# Substitutions in a minibinder against Halomonas RuvC

The target is the crossover junction endodeoxyribonuclease RuvC from Halomonas.

Target sequence: MDKKRNKVLRKCGIDQSLTKTGIVIYDVNSAVMIHHEIIETKLNKADALDSYKRVAEIASRIEFLCDLYSVERVNIEGLSYASVGQATRTLAGLHYVIVDRLMRASIDVAVIAPTALKKAATSSGRADKQMMLDAVRENDRIEFEKIGKTKGRFDLADAYHLASLHL

Starting minibinder: MKYNTTLDLESIKFYFENHGLKLPKKFDKDTALKFAKQVVERARKKYSSLEKNVKITLTFEYDGKKFSYDFSKKKWLKLK

Here is the predicted structure of the unmutated complex.
Amino acid sequence: MDKKRNKVLRKCGIDQSLTKTGIVIYDVNSAVMIHHEIIETKLNKADALDSYKRVAEIASRIEFLCDLYSVERVNIEGLSYASVGQATRTLAGLHYVIVDRLMRASIDVAVIAPTALKKAATSSGRADKQMMLDAVRENDRIEFEKIGKTKGRFDLADAYHLASLHL
Amino acid sequence: MKYNTTLDLESIKFYFENHGLKLPKKFDKDTALKFAKQVVERARKKYSSLEKNVKITLTFEYDGKKFSYDFSKKKWLKLK
């Protein structure tokens, strides 16, 4: 049995969001997207622990998928400093909970600045969401295009680049 | 079932390697299911509080035919 591997074989990209988190799992050796998913949660204003429960659900789904598919490296999109308000604070909480869960699972984690991701995917640090989708490899882009414009196709495009590019 | 997860033979092999489990020598229809069950059972034990929302399907090709097994229904789906 060969117990030594010289490089990461399974990578995961995460574009976190309270309502529509994009996640893609990519096998480097075969150059195949082996899983893609939008993790959806809904706001429940009647529940005082709503944001905590949504954060836990998202993070637990990510951890489950990474374990099931033997993910060795996760690239997660960094937080934006331009946002304001309660949604920004909850998103920061989500980000830190995800990273903590992955580190505790001994998964390598890298936080990728949005501009660095855009530049790596399209050669432009100012790429818009359609440019990011257009840069996805054709066979995988077609799968994302089956998803509505407001249903996560662009979130999946970002997660795809996080999973598939050398960053 | 809120979440749908598809498991293939390559994912089973990686799972066994990463958890220090002995890899199967042969994969046929029954062997693929046997080892997929071990993967699913281990994952469900580790994440049991989340499993009621997850549908897991094993999908693979053998002898030029596609096979699909639904772990929630505990049965093979249709042949192709």

Every structure and binding change here is a computational prediction, not an experimental observation.

## Candidate 1

E10Q+L21Q+I56V seems to hurt predicted binding. In the starting binder, E10 only grazes target R10, I56 grazes target F64, and L21 makes no consistent contact. The variant cannot be placed reliably on the target, and such marginal contacts do not explain why.

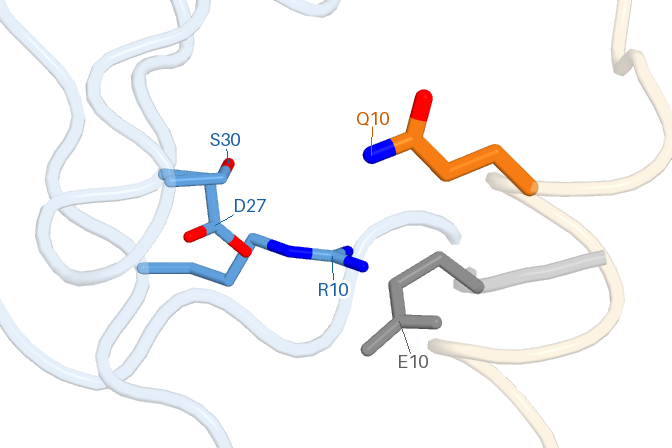
E10Q near target R10, D27 and S30, with the old side chain gray, the new one orange and target residues blue. In every panel, a dashed line is a polar contact in that particular model; a bond that most other predictions lack is treated as absent in the text.

## Candidate 2

S11Y+K46R+Y47S is predicted to bind more weakly than the parent sequence. In the parent, S11 on helix 1 hydrogen-bonds to target R10. On helix 2, K46 pairs with target D67, and Y47 lies across target E63, F64 and D67. The variant's placement is uncertain, but serine could hardly replace that broad aromatic surface.

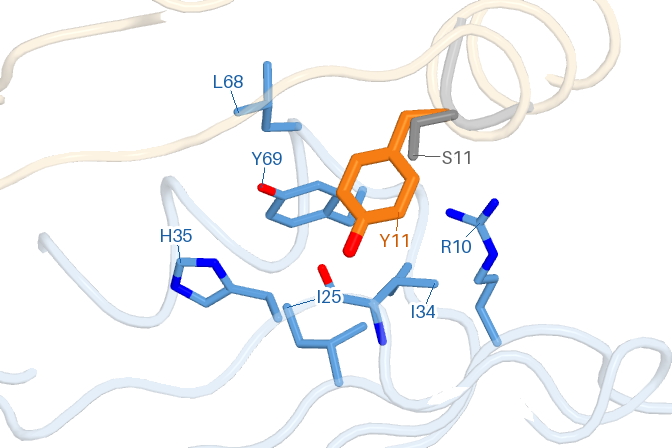
S11Y, with the variant laid onto the earlier pose, near target R10, L68 and Y69.

## Candidate 3

Y3Q+E10Y+S11V cedes the predicted advantage to the parent sequence. Y3, on the binder's first strand, rests against target I39 and R61 and hydrogen-bonds to target E57. Glutamine lacks its ring, and valine lacks the hydroxyl that S11 offers target R10. Either loss could matter, though no dependable complex emerges to check.

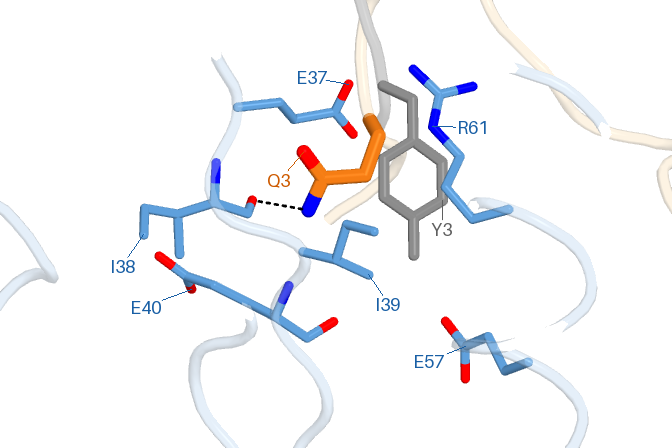
Y3Q near target I39, E57 and R61.

## Candidate 4

K2A+L50E is expected to weaken binding. Binder K2 reaches the backbone of target E40 and forms a salt bridge with target E57, while L50 sits against target S60. The variant has no trustworthy pose. Removing a positive charge and adding a negative one near this acidic patch may be unfavorable.

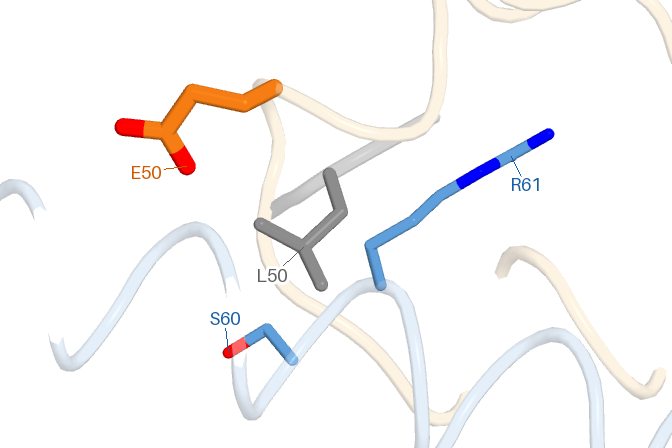
L50E beside target S60 and R61.

## Candidate 5

K2E+F14L+V40M seems to help binding in the model and becomes the parent sequence. M40 on helix 2 reaches target F64, which V40 did not, while binder V54 loses it. L14 keeps the phenylalanine's contact with target R10 and rests on target S70, without the former backbone hydrogen bond. E2 gives up the lysine's interactions, so those appear dispensable.

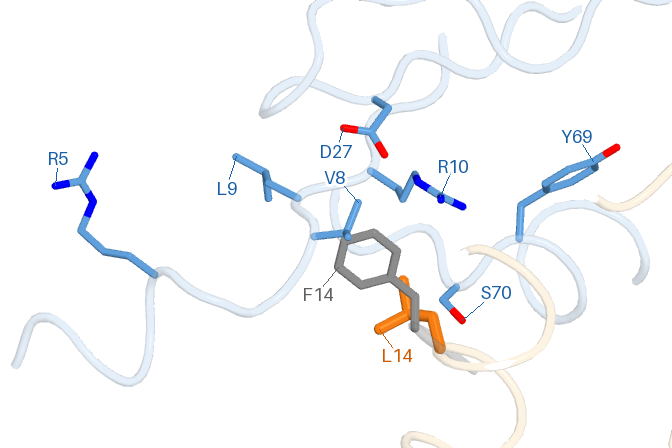
F14L among target V8, R10 and S70.

## Candidate 6

N4A+L14K comes out weaker than the parent sequence in predicted binding. Binder N4 only brushes target H35 and R61, whereas L14 nestles against target R10 and S70. The model cannot settle on a pose, but a lysine beside that arginine would plausibly be repelled.

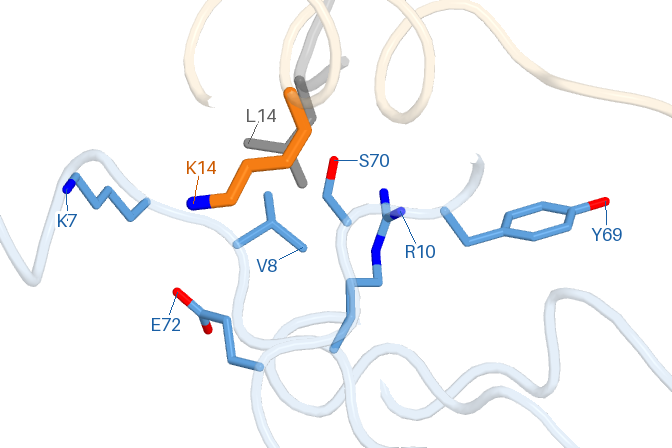
L14K near target V8, R10 and S70.

## Candidate 7

Y3H+L14F+R42E leaves the predicted advantage with the parent sequence. Histidine shortens the side chain that reached target E57 from position 3, phenylalanine returns beside target R10, and the replaced R42 had no regular target partner. The pose is unresolved. Since F14 was accommodated at the start, I suspect the loss of Y3, though nothing isolates it.

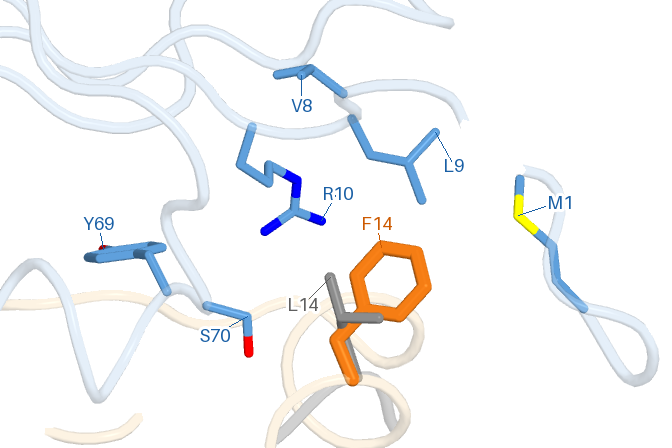
L14F near target V8, R10 and S70.

## Candidate 8

L7F+S11L+A43R is expected to weaken binding severely. All three positions face one target helix: L7 meets its L68 and Y69, S11 touches its Y69 while bonding to nearby R10, and A43 meets its F64. Each replacement is bulkier, so crowding is a reasonable guess, although the variant cannot be docked with confidence.

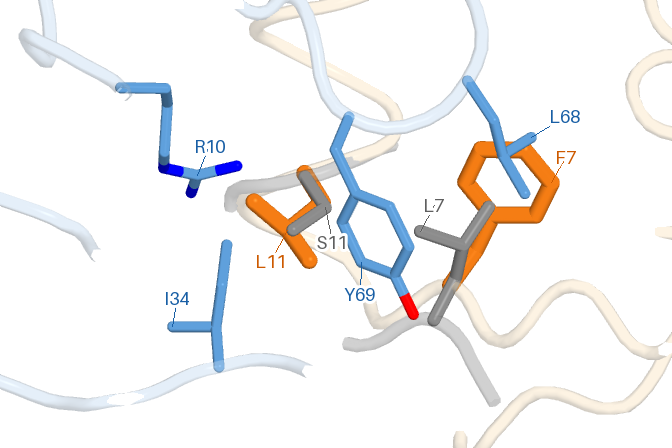
S11L and L7F, with the variant laid onto the earlier pose, near target R10, L68 and Y69.

## Candidate 9

N18K+A43Q appears to help predicted binding and is carried forward. On helix 1, K18 trades the asparagine's hydrogen bond to target S70 for packing there and a salt bridge with target D67. Q43 keeps the alanine's contact with target F64, hydrogen-bonds to its backbone and extends to target L68. Both long side chains seem to combine packing with a useful polar tip.

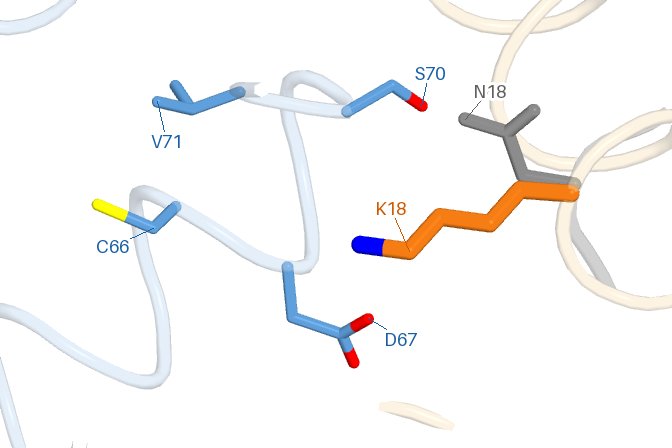
N18K beside target D67 and S70.

## Candidate 10

L7I+S11T+L50F is computed to bind more strongly and replaces the parent sequence. I7 retains the contacts with target L68 and Y69. T11 keeps a hydroxyl for target R10, unlike the tyrosine-sized or purely apolar replacements that changed its reach or chemistry, and also touches target Y69. The clearest structural change is F50, which spreads across target E57, S60 and R61 where leucine reached only S60.

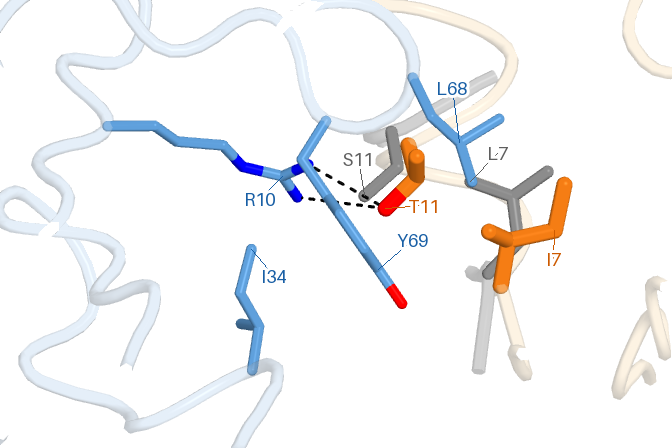
S11T and L7I near target R10, L68 and Y69.

## Candidate 11

D8I+Y15F+V39F hands a large predicted advantage to the parent sequence. Binder Y15 contacts target L68 and makes a backbone hydrogen bond with target S70, while D8 and V39 merely skim target R10 and L68, respectively. With no credible pose, the lost hydroxyl, lost charge and added bulk cannot be disentangled.

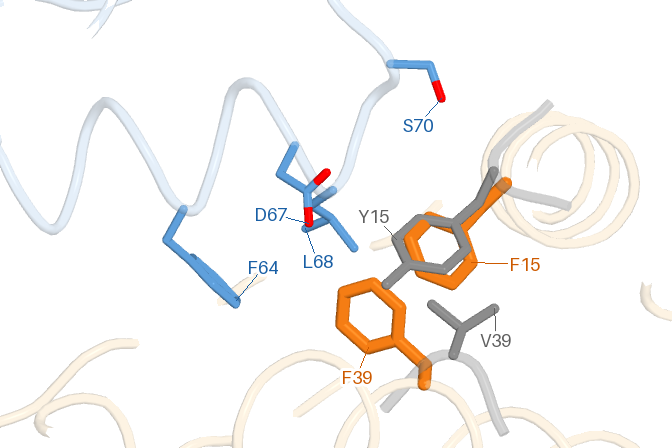
Y15F and V39F near target F64, D67, L68 and S70.

## Candidate 12

M1Y+I7W+Y47M is expected to weaken binding sharply. Y47 covered target E63, F64 and D67, hydrogen-bonding to D67 and the E63 backbone, but M47 has no lasting contact. W7 keeps target L68 and loses Y69, while Y1 only skims target E40 and K42 where methionine lay against E40 and E57. As with Y47S, the missing ring is a likely contributor.

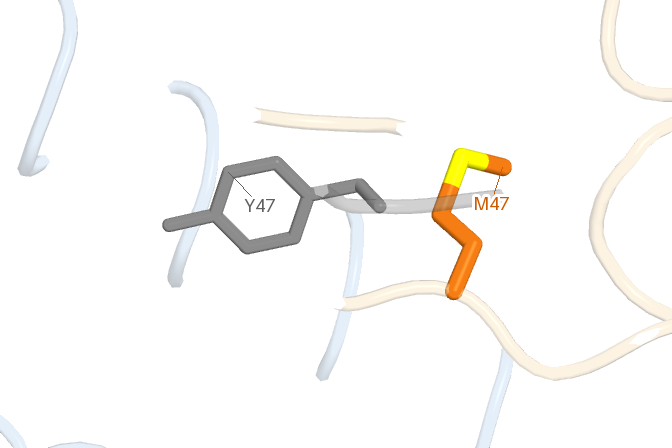
Y47M, with the old binder laid onto the new pose and no target residue close enough to draw.

## Candidate 13

K18N+K46A+F50I seems to hurt modelled binding badly. Both binder lysines lose their salt bridges to target D67: N18 returns to bonding with target S70, and A46 disengages. I50 scarcely reaches target A56 and S60, giving up the phenylalanine's broad contact. Charge pairing and packing fall away together, so their shares are unclear.

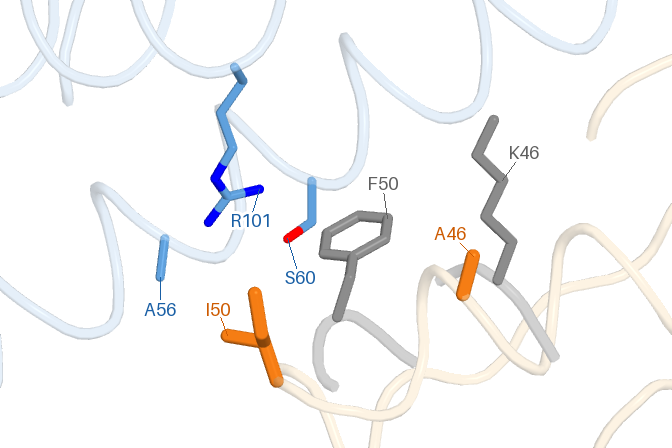
F50I and K46A, with the old binder laid onto the new pose, near target A56, S60 and R101.

## Candidate 14

K46N+I56F+L58M is far weaker than the parent sequence by prediction. N46 loses the salt bridge to target D67. On the binder's second strand, F56 still meets target F64, but M58 loses F64 and only brushes L68. Binder F35 and V39 gain hydrophobic contacts, evidently without compensating. The recurring loss of the K46 salt bridge suggests that it matters.

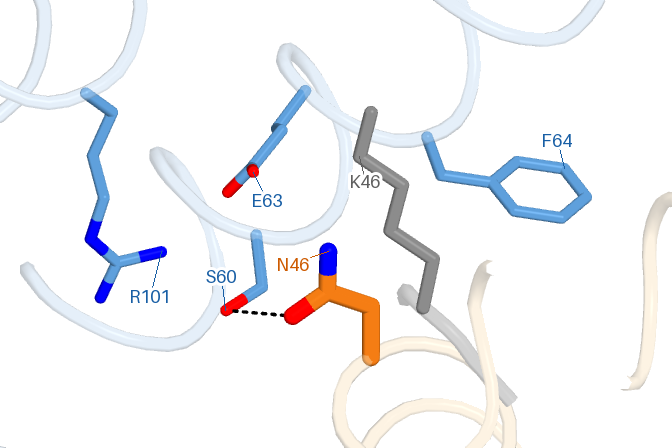
K46N, with the old binder laid onto the new pose, near target S60, E63, F64 and R101.

## Candidate 15

M1Q takes the predicted advantage and becomes the parent sequence. The terminal methionine lay against target E40 and E57. Glutamine keeps only E57, and binder L14 loses target V8. These contacts do not explain the gain, though an amide may suit this exposed, acidic edge better.

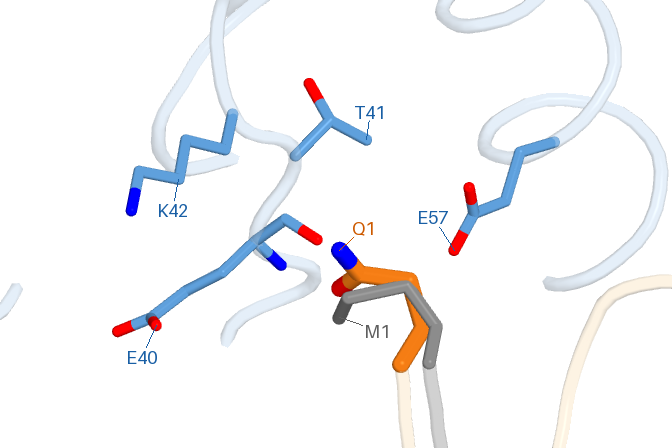
M1Q near target E40, K42 and E57.

## Candidate 16

Q1H+Y3E+T5Y is expected to weaken binding greatly. H1 lets go of target E57. E3 forms a salt bridge with target R61, but sacrifices the tyrosine's packing and hydrogen bond and sits close to the like-charged target E37. Y5 keeps the threonine's contacts with target R61 and Y69 and adds H35, F64 and L68. Those additions apparently cannot offset the losses.

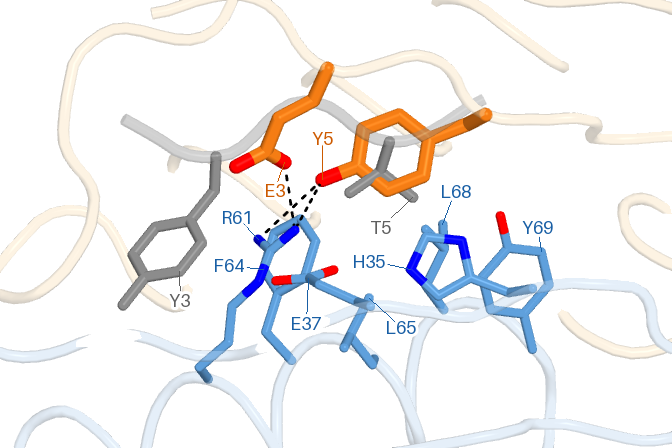
T5Y and Y3E among target H35, E37, R61, L68 and Y69.

## Candidate 17

H19R+Y47W+K65E seems to help predicted binding and is kept. H19 hydrogen-bonded to target D67, whereas R19 forms a salt bridge with it and bonds to its backbone, while binder K18 loses its own bridge there. W47 covers target E63, F64 and D67 as tyrosine did, retaining the hydrogen bond to D67 but not to the E63 backbone. Position 65 stays clear of the target.

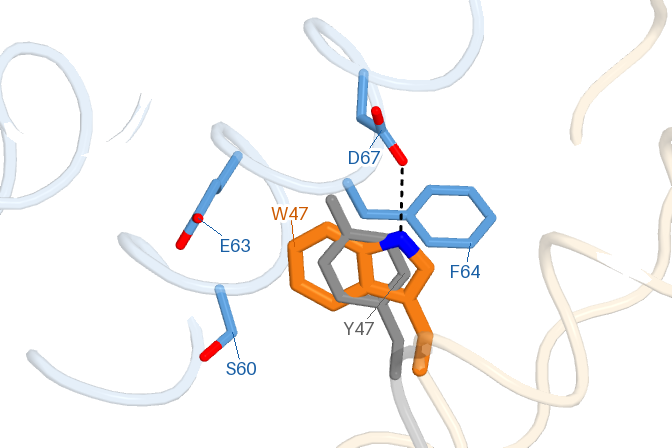
Y47W against target E63, F64 and D67.

## Candidate 18

W47F+V54S is about equivalent to the parent sequence in predicted binding, and the parent stays. F47 covers the same target residues without the hydrogen bond to D67. In a binder loop, S54 hydrogen-bonds to target E57, which valine simply touched. The ring at 47 may matter more than its polar group, or the two substitutions may offset each other.

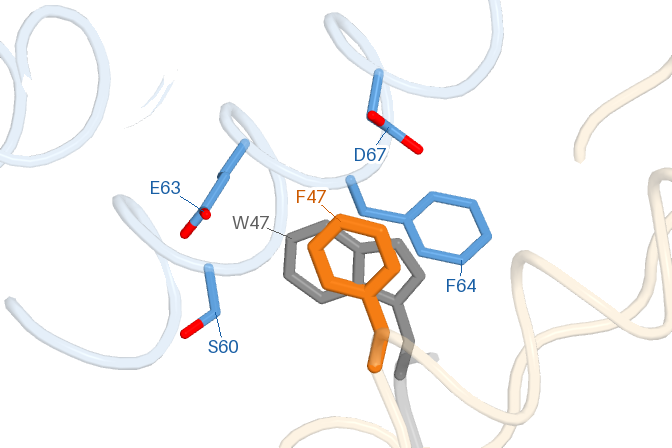
W47F against target E63, F64 and D67.

## The resulting design

Candidate 17 is the best overall, with a confidently modelled interface and far stronger predicted binding than the start. It carries M1Q+K2E+L7I+S11T+F14L+N18K+H19R+V40M+A43Q+Y47W+L50F+K65E.

Final sequence: QEYNTTIDLETIKLYFEKRGLKLPKKFDKDTALKFAKQVMERQRKKWSSFEKNVKITLTFEYDGEKFSYDFSKKKWLKLK

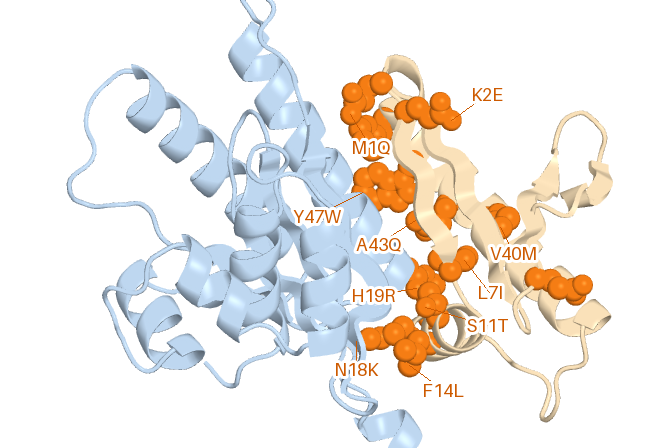
The final complex, with the target pale blue, the binder pale orange and side chains that differ from the start as orange spheres.

## What this target wants

The predictions favor a binder that covers the target helix from E57 to Y69. Most substitutions came in groups, so individual preferences are inferences.

Aromatic rings suit binder positions 3, 47 and 50: tyrosine against target I39, E57 and R61; tryptophan, tyrosine or phenylalanine over target E63, F64 and D67; and phenylalanine along target E57, S60 and R61. Target F64, L68 and Y69 are served by the moderately sized binder side chains I7, I56 and L58, together with Y15 and Q43.

Target D67 favors positive partners, here binder K46 and R19, while binder K18 ends up paired with target E72. Target R10 favors a small hydroxyl side chain at binder position 11 and leucine at 14, and binder T5 hydrogen-bonds to target R61. Glutamine at position 1, which finally bonds to the backbone of target E40, is the only gain isolated by a single substitution.

The predictions argue against removing the rings at binder positions 47 and 50, replacing Y3 or K46, putting aromatic bulk at 7, using large or apolar residues at 11, and placing like charges beside target R10 or E37.